# Antibody replacements against an anti-sigma factor antagonist from Eubacteriales

Target sequence: MLDINMKENGKELTVELKGELNVGTSPELEQALKGKLEEVDKLIFDLSGLEYISSAGLRVLLFSHQTVSKNGTMIIRNLTDEVKDIFEVTGFSDAMNIE

Starting antibody Fv, numbered sequentially along each chain: VH: QVQLVQSGAEVKKPGSSVKVSCKASGGTSDVLPVGWVRQAPGQGLEWVGSVILFSGLTNYARKFQGRVTITADKSSNIAYMELTSLRFEDTAVYYCARPEIVLYRKYKKIYYYFLDVWGQGTTVTVSS VL: QSALTQPPSASGSPGQSVTISCTGTYNKNVGKWQASWYQQHAGKVPKLMIFEDNKRPSGVPDRFSGSKSGNTASLTVSGLQAEDEADYYCSSFDIKLSSLVFGGGTKLTVL

Predicted starting complex, target first:
Amino acid sequence: MLDINMKENGKELTVELKGELNVGTSPELEQALKGKLEEVDKLIFDLSGLEYISSAGLRVLLFSHQTVSKNGTMIIRNLTDEVKDIFEVTGFSDAMNIE
Amino acid sequence: QVQLVQSGAEVKKPGSSVKVSCKASGGTSDVLPVGWVRQAPGQGLEWVGSVILFSGLTNYARKFQGRVTITADKSSNIAYMELTSLRFEDTAVYYCARPEIVLYRKYKKIYYYFLDVWGQGTTVTVSS
Amino acid sequence: QSALTQPPSASGSPGQSVTISCTGTYNKNVGKWQASWYQQHAGKVPKLMIFEDNKRPSGVPDRFSGSKSGNTASLTVSGLQAEDEADYYCSSFDIKLSSLVFGGGTKLTVL
């Protein structure tokens, strides 16, 4: 289960995720982001409610980073311990701007 | 859609080595981990090992430890599997595949659930 | 090496249902053991049919279903068609071996 809450403020988009981001829920996030990333200067993922992420979830974050980085910046905030650990083990944290 | 494209068939002598490549192509999605599975003629599927492209972290099945080296070039999105000291029983089709992975936090171990994208396979024949 | 036991063969007539079992010799996958199923036609690459015990990838018909009870996972193919004739492999991750483990495969014959 994944809850997605998005807040737009000008060219800043904040995406709050709660629950699990995995192969079953990643399509929901992909659909919610469709058409929204091309216009933003700053994309913020607030992952304070994210309890779980798999490699499928990491790919959506990576795609979002690649898309936004053409014209802006992506930031990941508030990693839980579970998500932080997989970011570190996979080397994903070296590719991302984490606060 | 993402495709995994492997290098061509190899014929090798016993005692030699083979190196198979696996490149993600098509689509825009990166492949974070790459796994390797082999299938001897008329036999089932057998896990060889994996690499995570970003970290270079590897996992080798016990049967192949000491003879297999799996590497990655993250800039080109290519993984390699090298198998040394080849024997006749190493004759097989070698597949690369993309695993879904998670961290099992209690033991700090990578858990490999399933393989959702498969390469076309590379036939390696060990023959004198 | 861990073992996942499958019957070596299964058969059914067109339109019927067939269930293929996959039994682990250990259920000590820490947390939760989860099964996946692969279809492989002769001379072709394997294809993921079921993951996480009972979920289907996009493009896999709903006549393929999976279930699990205790140490036994099951793949059910309903409304059998000729193109379902293939080898079917179950798989699960063995945390102790740090390895993905495959069953020996089941040859499904239609007719």
């Amino acid at each position: 289960m994944l809850d997605i809450n998005m807040k737009e403020n000008g060219k800043e988009l904040t995406v709050e995720l709660k629950g699990e981001l995995n192969v079953g829920t990643s399509p929901e996030l992909e659909q919610a982001l469709k058409g929204k990333l091309e216009e933003v200067d700053k994309l913020i993922f607030d992952l304070s409610g994210l309890e779980y992420i798999s490699s499928a979830g990491l790919r959506v974050l990576l795609f979002s980073h690649q898309t936004v980085s053409k014209n802006g910046t992506m930031i990941i905030r508030n990693l839980t311990d579970e998500v932080k650990d997989i970011f570190e083990v996979t080397g994903f944290s070296d590719a991302m701007n984490i606060e | 859609q993402v495709q995994l494209v492997q290098s061509g068939a190899e014929v090798k002598k016993p005692g030699s080595s083979v190196k198979v490549s696996c490149k993600a192509s098509g689509g825009t999605s990166d492949v974070l981990p790459v796994g390797w599975v082999r299938q001897a003629p008329g036999q089932g599927l057998e896990w060889v090992g994996s690499v995570i492209l970003f970290s270079g972290l590897t996992n080798y099945a016990r049967k192949f430890q000491g003879r297999v080296t799996i590497t990655a070039d993250k800039s080109s999105n290519i993984a390699y599997m090298e198998l040394t000291s080849l024997r006749f029983e190493d004759t097989a089709v070698y597949y690369c595949a993309r695993p879904e992975i998670v961290l099992y936090r209690k033991y700090k171990k990578i858990y490999y659930y399933f393989l959702d994208v498969w390469g076309q396979g590379t036939t390696v024949t060990v023959s004198s | 090496q861990s073992a996942l036991t499958q019957p070596p063969s299964a058969s059914g007539s067109p339109g019927q249902s067939v269930t293929i079992s996959c039994t682990g010799t250990y259920n000590k996958n820490v947390g939760k053991w989860q099964a996946s199923w692969y279809q492989q036609h002769a001379g072709k690459v394997p294809k993921l049919m079921i993951f996480e015990d009972n979920k289907r990838p996009s493009g896999v018909p709903d006549r393929f279903s999976g279930s699990k009870s205790g140490n036994t996972a099951s793949l059910t193919v309903s409304g059998l068609q000729a193109e379902d004739e293939a080898d079917y492999y179950c798989s699960s991750f063995d945390i102790k071996l740090s390895s993905l483990v495959f069953g020996g495969g089941t040859k499904l014959t239609v007719l």

All structures and effects described here were computed from models of the binding interface, not measured.

## 1. Heavy-chain position 57

The first mutant, L to G at heavy-chain position 57, was predicted to bind far more weakly than the parent sequence, meaning the best design so far. This CDR-H2 leucine had only grazed target V89, which hardly explained why the mutant lacked a reliable pose. Glycine may have loosened the loop.

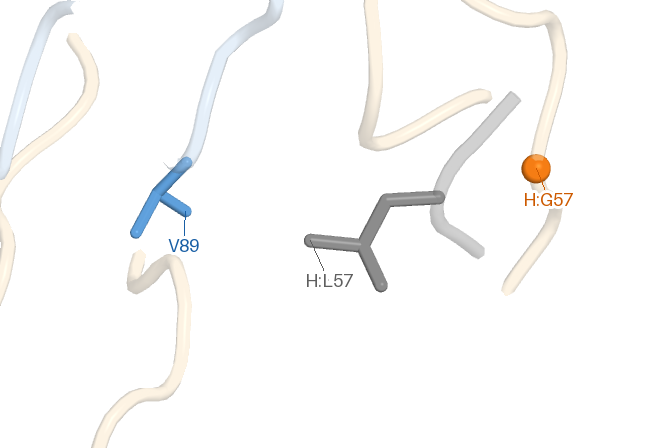
Heavy-chain L to G at position 57 near target V89, with the old side chain gray, the new one orange and target residues blue. The close-ups each come from a single predicted structure, whose polar contacts are dashed; the text follows the consensus of the predictions, so the two can differ.

## 2. Heavy-chain positions 33 and 54

Together, P to Y at heavy-chain position 33 and F to L at position 54 gave much weaker predicted binding. The proline had rested against target S55, and the phenylalanine against target L62, G91, F92 and A95. No dependable pose emerged, and neither replacement could be singled out.

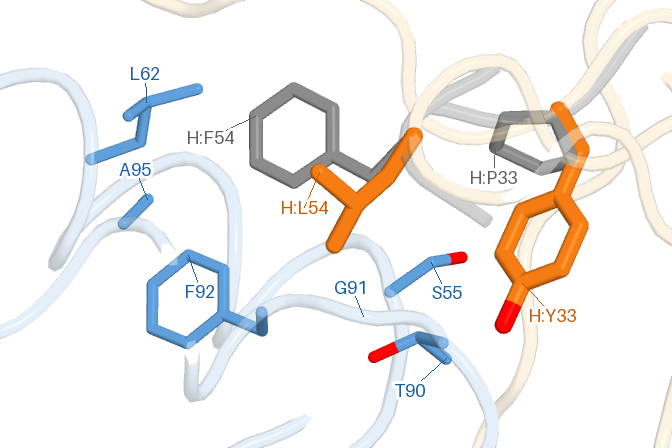
Heavy-chain P to Y at position 33 and F to L at position 54, laid onto the earlier pose near target S55, L62 and F92.

## 3. Heavy-chain position 54

With F to V at heavy-chain position 54, the mutant was predicted to bind more weakly. Valine gave up the ring's packing and merely brushed target T90 and G91. It was probably too short to reach the hydrophobic surface around target F92.

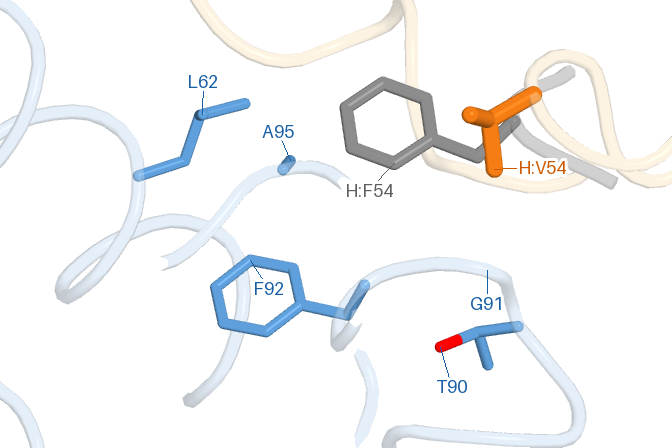
Heavy-chain F to V at position 54 beside target L62, T90, G91, F92 and A95.

## 4. Heavy-chain position 55

Replacing S with V at heavy-chain position 55 weakened predicted binding sharply. The serine had made a backbone-to-backbone hydrogen bond with target T90, while the mutant could not be placed reliably. A branched side chain may have disfavored the loop shape behind that bond.

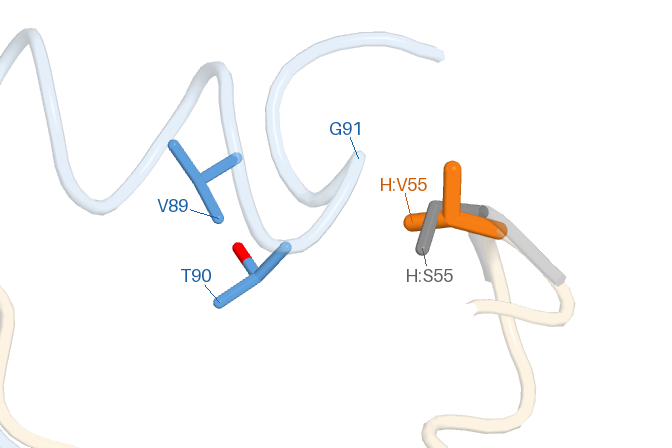
Heavy-chain S to V at position 55 beside target V89, T90 and G91.

## 5. Heavy-chain positions 28 and 102

A mutant combining T to N at heavy-chain position 28 with V to T at position 102 was predicted to bind more tightly, and became the parent sequence. Position 28 lay against target F63 before and after. In CDR-H3, threonine kept valine's packing on target Y52 and added a hydrogen bond to the target I53 backbone, although packing on target S54 faded, as did that of heavy-chain I101 on target S55. A hydroxyl on a valine-sized residue plausibly suited this site, but the replacements were not separated.

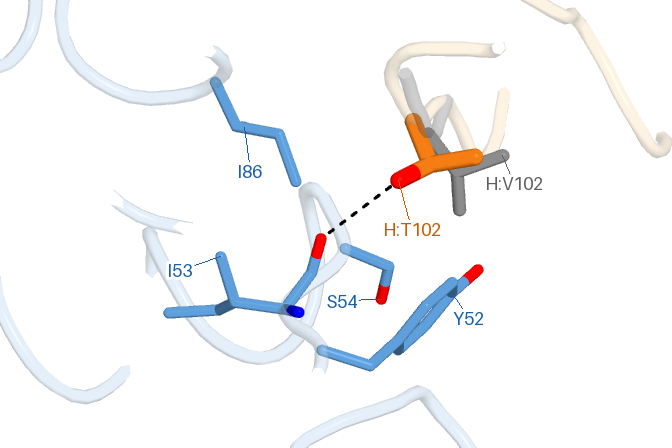
Heavy-chain V to T at position 102 beside target Y52, I53, S54 and I86.

## 6. Heavy-chain positions 30 and 100

D to V at heavy-chain position 30, paired with E to T at position 100, was predicted to weaken binding. Position 30 still touched target L62. The glutamate, however, had hydrogen-bonded to target S54, S55 and the A56 backbone and formed a salt bridge with target R59; threonine only leaned on target V23. Losing that polar network was the likelier cause, despite a new hydrogen bond from heavy-chain T102 to target Y52.

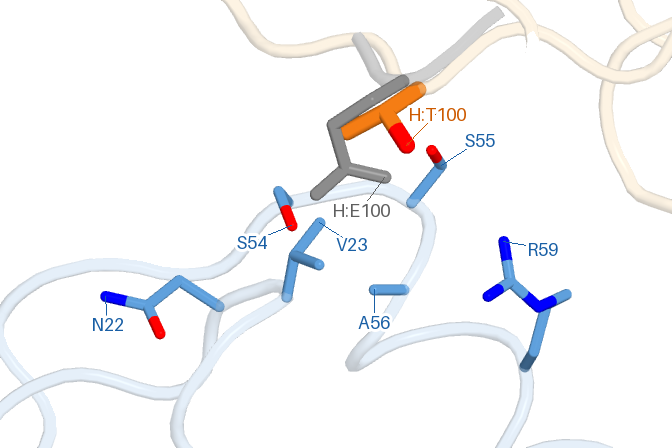
Heavy-chain E to T at position 100 near target V23, S54, S55, A56 and R59.

## 7. Heavy-chain position 105

Predicted binding also weakened with R to T at heavy-chain position 105. Arginine had lain along target E82 and formed a salt bridge with target D85, whereas threonine scarcely reached E82. Heavy-chain K108 took over the bridge, apparently without making up for a long, positive side chain on this acidic patch.

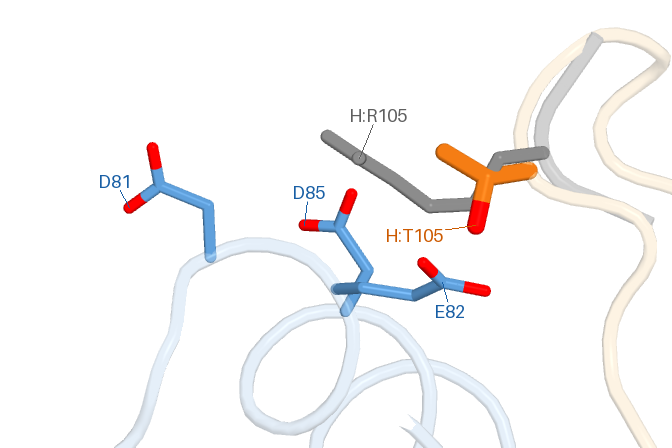
Heavy-chain R to T at position 105 beside target D81, E82 and D85.

## 8. Heavy-chain positions 102 and 116

The mutant carrying T to L at heavy-chain position 102 and D to N at position 116 was predicted to bind far more weakly. It had no trustworthy pose. Leucine added bulk and lacked the hydroxyl for bonding to target I53, while asparagine removed a negative charge at the fringe of target R59. Either could have mattered.

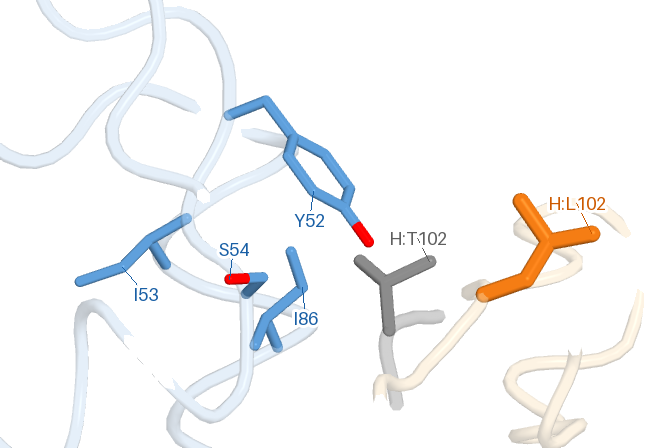
Heavy-chain T to L at position 102 beside target Y52, I53, S54 and I86.

## 9. Heavy-chain position 98

R to Y at heavy-chain position 98 produced a large drop in predicted binding. Tyrosine still packed against target R59 and removed a close pairing of positive charges. However, hydrogen bonds disappeared between heavy-chain I101 and target S55, heavy-chain T102 and target I53, and heavy-chain Y113 and target Y52, although T102 gained one to Y52. The arginine perhaps held CDR-H3 in shape.

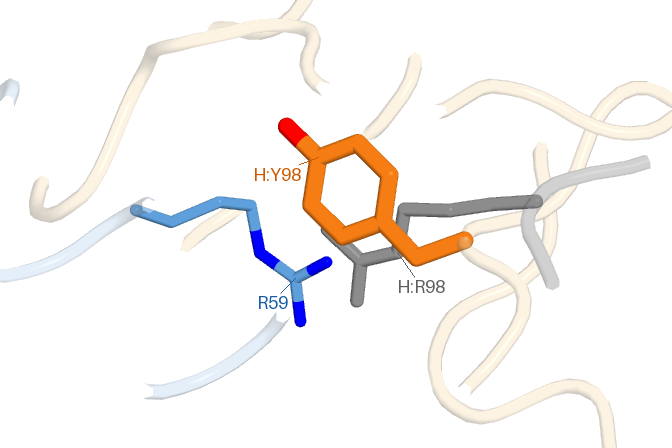
Heavy-chain R to Y at position 98 beside target R59.

## 10. Heavy-chain positions 30 and 32

With D to N at heavy-chain position 30 and L to I at position 32, the mutant was predicted to bind more tightly, and both replacements were kept. Asparagine stayed against target L62 and hydrogen-bonded to target Q66, a bond aspartate had made in the starting design but not in the parent sequence. Isoleucine extended the packing from target L58 to S55 and R59. A closer CDR-H1 fit may have outweighed the lost salt bridge between heavy-chain E100 and target R59, though each replacement's share was unknown.

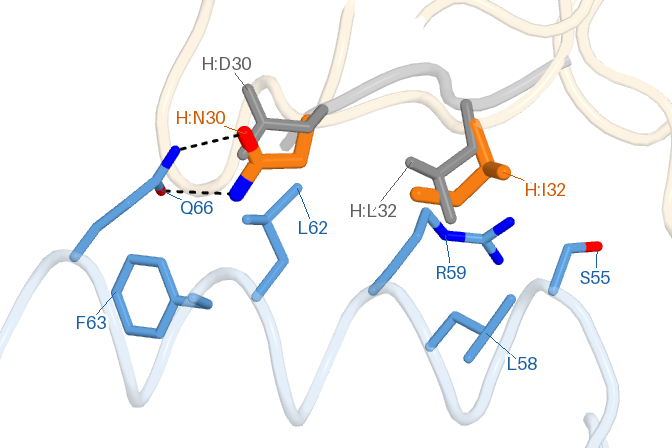
Heavy-chain D to N at position 30 and L to I at position 32 beside target S55, L58, R59, L62 and Q66.

## 11. Heavy-chain position 54

On its own, F to L at heavy-chain position 54 tightened predicted binding, giving a new parent sequence. Leucine retained only target F92 from the ring's partners, but heavy-chain S55 now packed against target T90 and hydrogen-bonded to the target V89 backbone. Heavy-chain E100 also regained its salt bridge. Leucine seemed long enough to reach F92, unlike valine, yet compact enough to let CDR-H2 settle. This cast suspicion on the tyrosine in mutant 2, although the background differed.

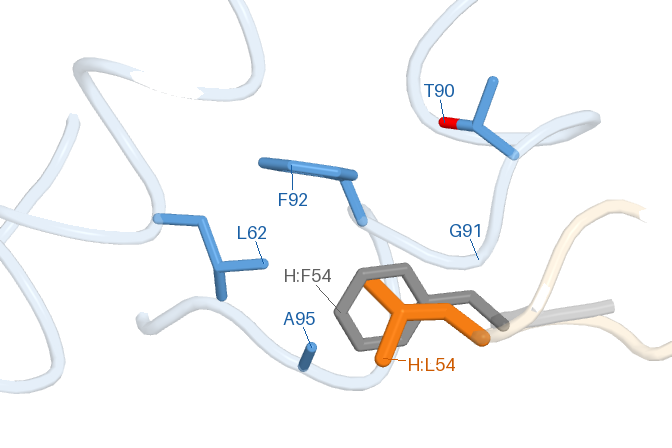
Heavy-chain F to L at position 54 beside target L62, T90, G91, F92 and A95.

## 12. Heavy-chain position 52

I to V at heavy-chain position 52 left predicted binding about the same and was not kept. Both side chains rested on target T90, suggesting that the extra carbon was dispensable. The heavy-chain E100 salt bridge and the packing of heavy-chain T102 on target S54 disappeared at little apparent cost.

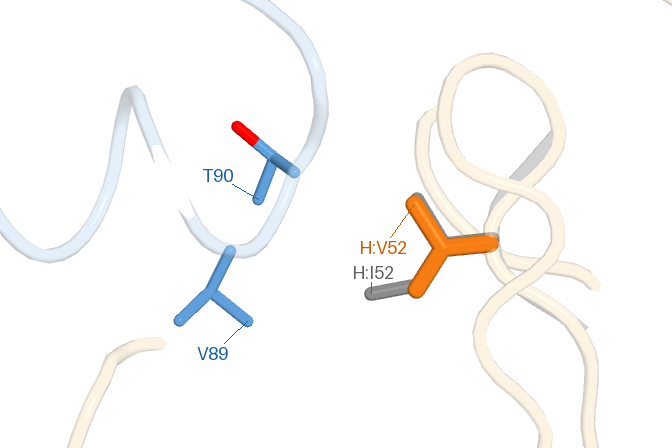
Heavy-chain I to V at position 52 beside target V89 and T90.

## 13. Heavy-chain position 109

The K to Q mutant at heavy-chain position 109 was predicted to bind about as tightly as the parent sequence, which stayed in place. Neither side chain made lasting contact with the target. Nearby, heavy-chain K108 gained a salt bridge to target D85, while heavy-chain R105 lost its packing there.

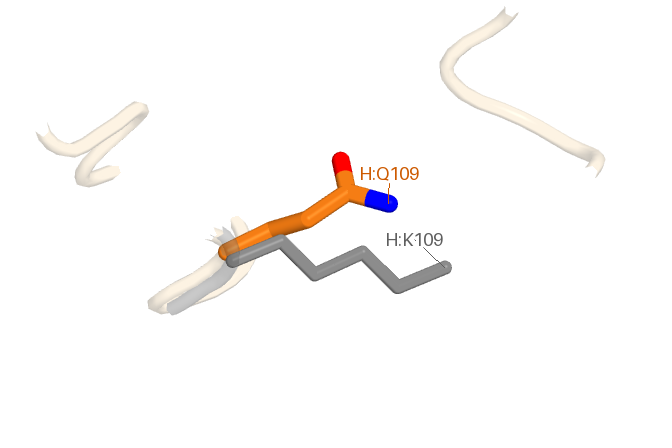
Heavy-chain K to Q at position 109, with no target residue close enough to be drawn.

## 14. Heavy-chain positions 54 and 102

Reverting L to F at heavy-chain position 54 and T to V at position 102 gave weaker predicted binding. The ring recovered its broad packing, but the contacts gained in mutant 11 vanished, and valine could not hydrogen-bond to the target I53 backbone. A new bond from heavy-chain N28 to the target R59 backbone evidently did not compensate. The result agreed with a preference for leucine but did not isolate threonine's contribution.

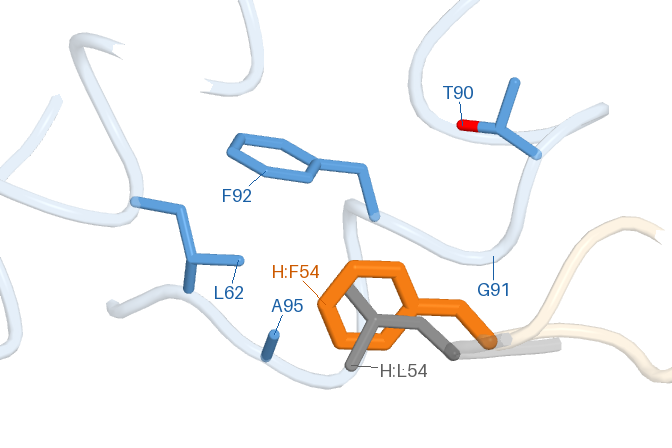
Heavy-chain L to F at position 54 beside target L62, T90, G91, F92 and A95.

## 15. Heavy-chain positions 31 and 54

V to Q at heavy-chain position 31, together with L to S at position 54, was predicted to bind more weakly. Glutamine lost valine's marginal contact with target R59. Serine traded packing on target F92 for a hydrogen bond to the target T90 backbone, and neighboring heavy-chain S55 shifted its bond from target V89 to T90. Lost hydrophobic contact was a plausible cause, though glutamine may have contributed.

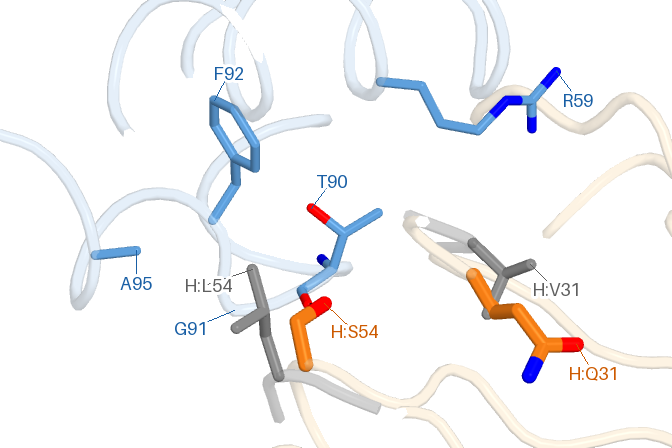
Heavy-chain V to Q at position 31 and L to S at position 54 near target R59, T90 and F92.

## The best design and what the target wanted

Mutant 11 was the best overall and was predicted to bind far more tightly than the starting design, with a confidently modelled interface. It carried heavy-chain N28, N30, I32, L54 and T102.

Final sequence: VH: QVQLVQSGAEVKKPGSSVKVSCKASGGNSNVIPVGWVRQAPGQGLEWVGSVILLSGLTNYARKFQGRVTITADKSSNIAYMELTSLRFEDTAVYYCARPEITLYRKYKKIYYYFLDVWGQGTTVTVSS VL: QSALTQPPSASGSPGQSVTISCTGTYNKNVGKWQASWYQQHAGKVPKLMIFEDNKRPSGVPDRFSGSKSGNTASLTVSGLQAEDEADYYCSSFDIKLSSLVFGGGTKLTVL

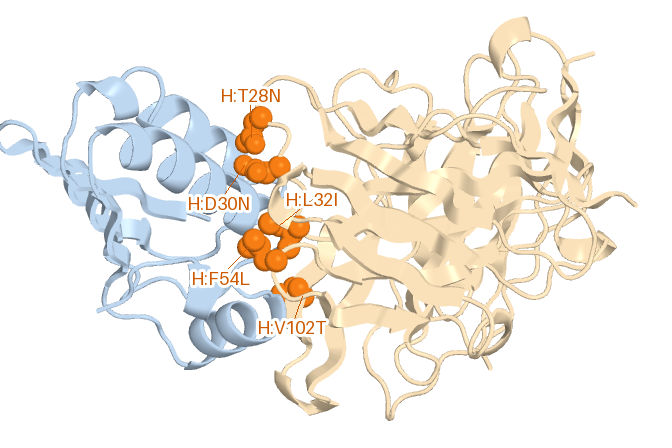
The final complex, with the target pale blue, the antibody pale orange and side chains that differ from the start as orange spheres.

The heavy chain carried nearly the whole interface, with light-chain F51 joining heavy-chain F114 against target V23. In CDR-H3, the predictions favored glutamate at position 100 for hydrogen bonds to target S54 through A56, a small hydroxyl-bearing residue at 102 beside target I53, and arginine at 105 for the acidic patch around target D85. The support for 100 and 102 came from paired replacements.

Around target T90 and F92, the predictions favored a medium-sized aliphatic residue at heavy-chain position 54, serine at 55, and either isoleucine or valine at 52. Heavy-chain N30 and I32 together suited the helix running from target S55 to Q66.

The models argued against shortening heavy-chain position 54 to valine, placing valine at 55 or glycine at 57, and exchanging heavy-chain R98 for tyrosine, even though that arginine sat beside a like charge.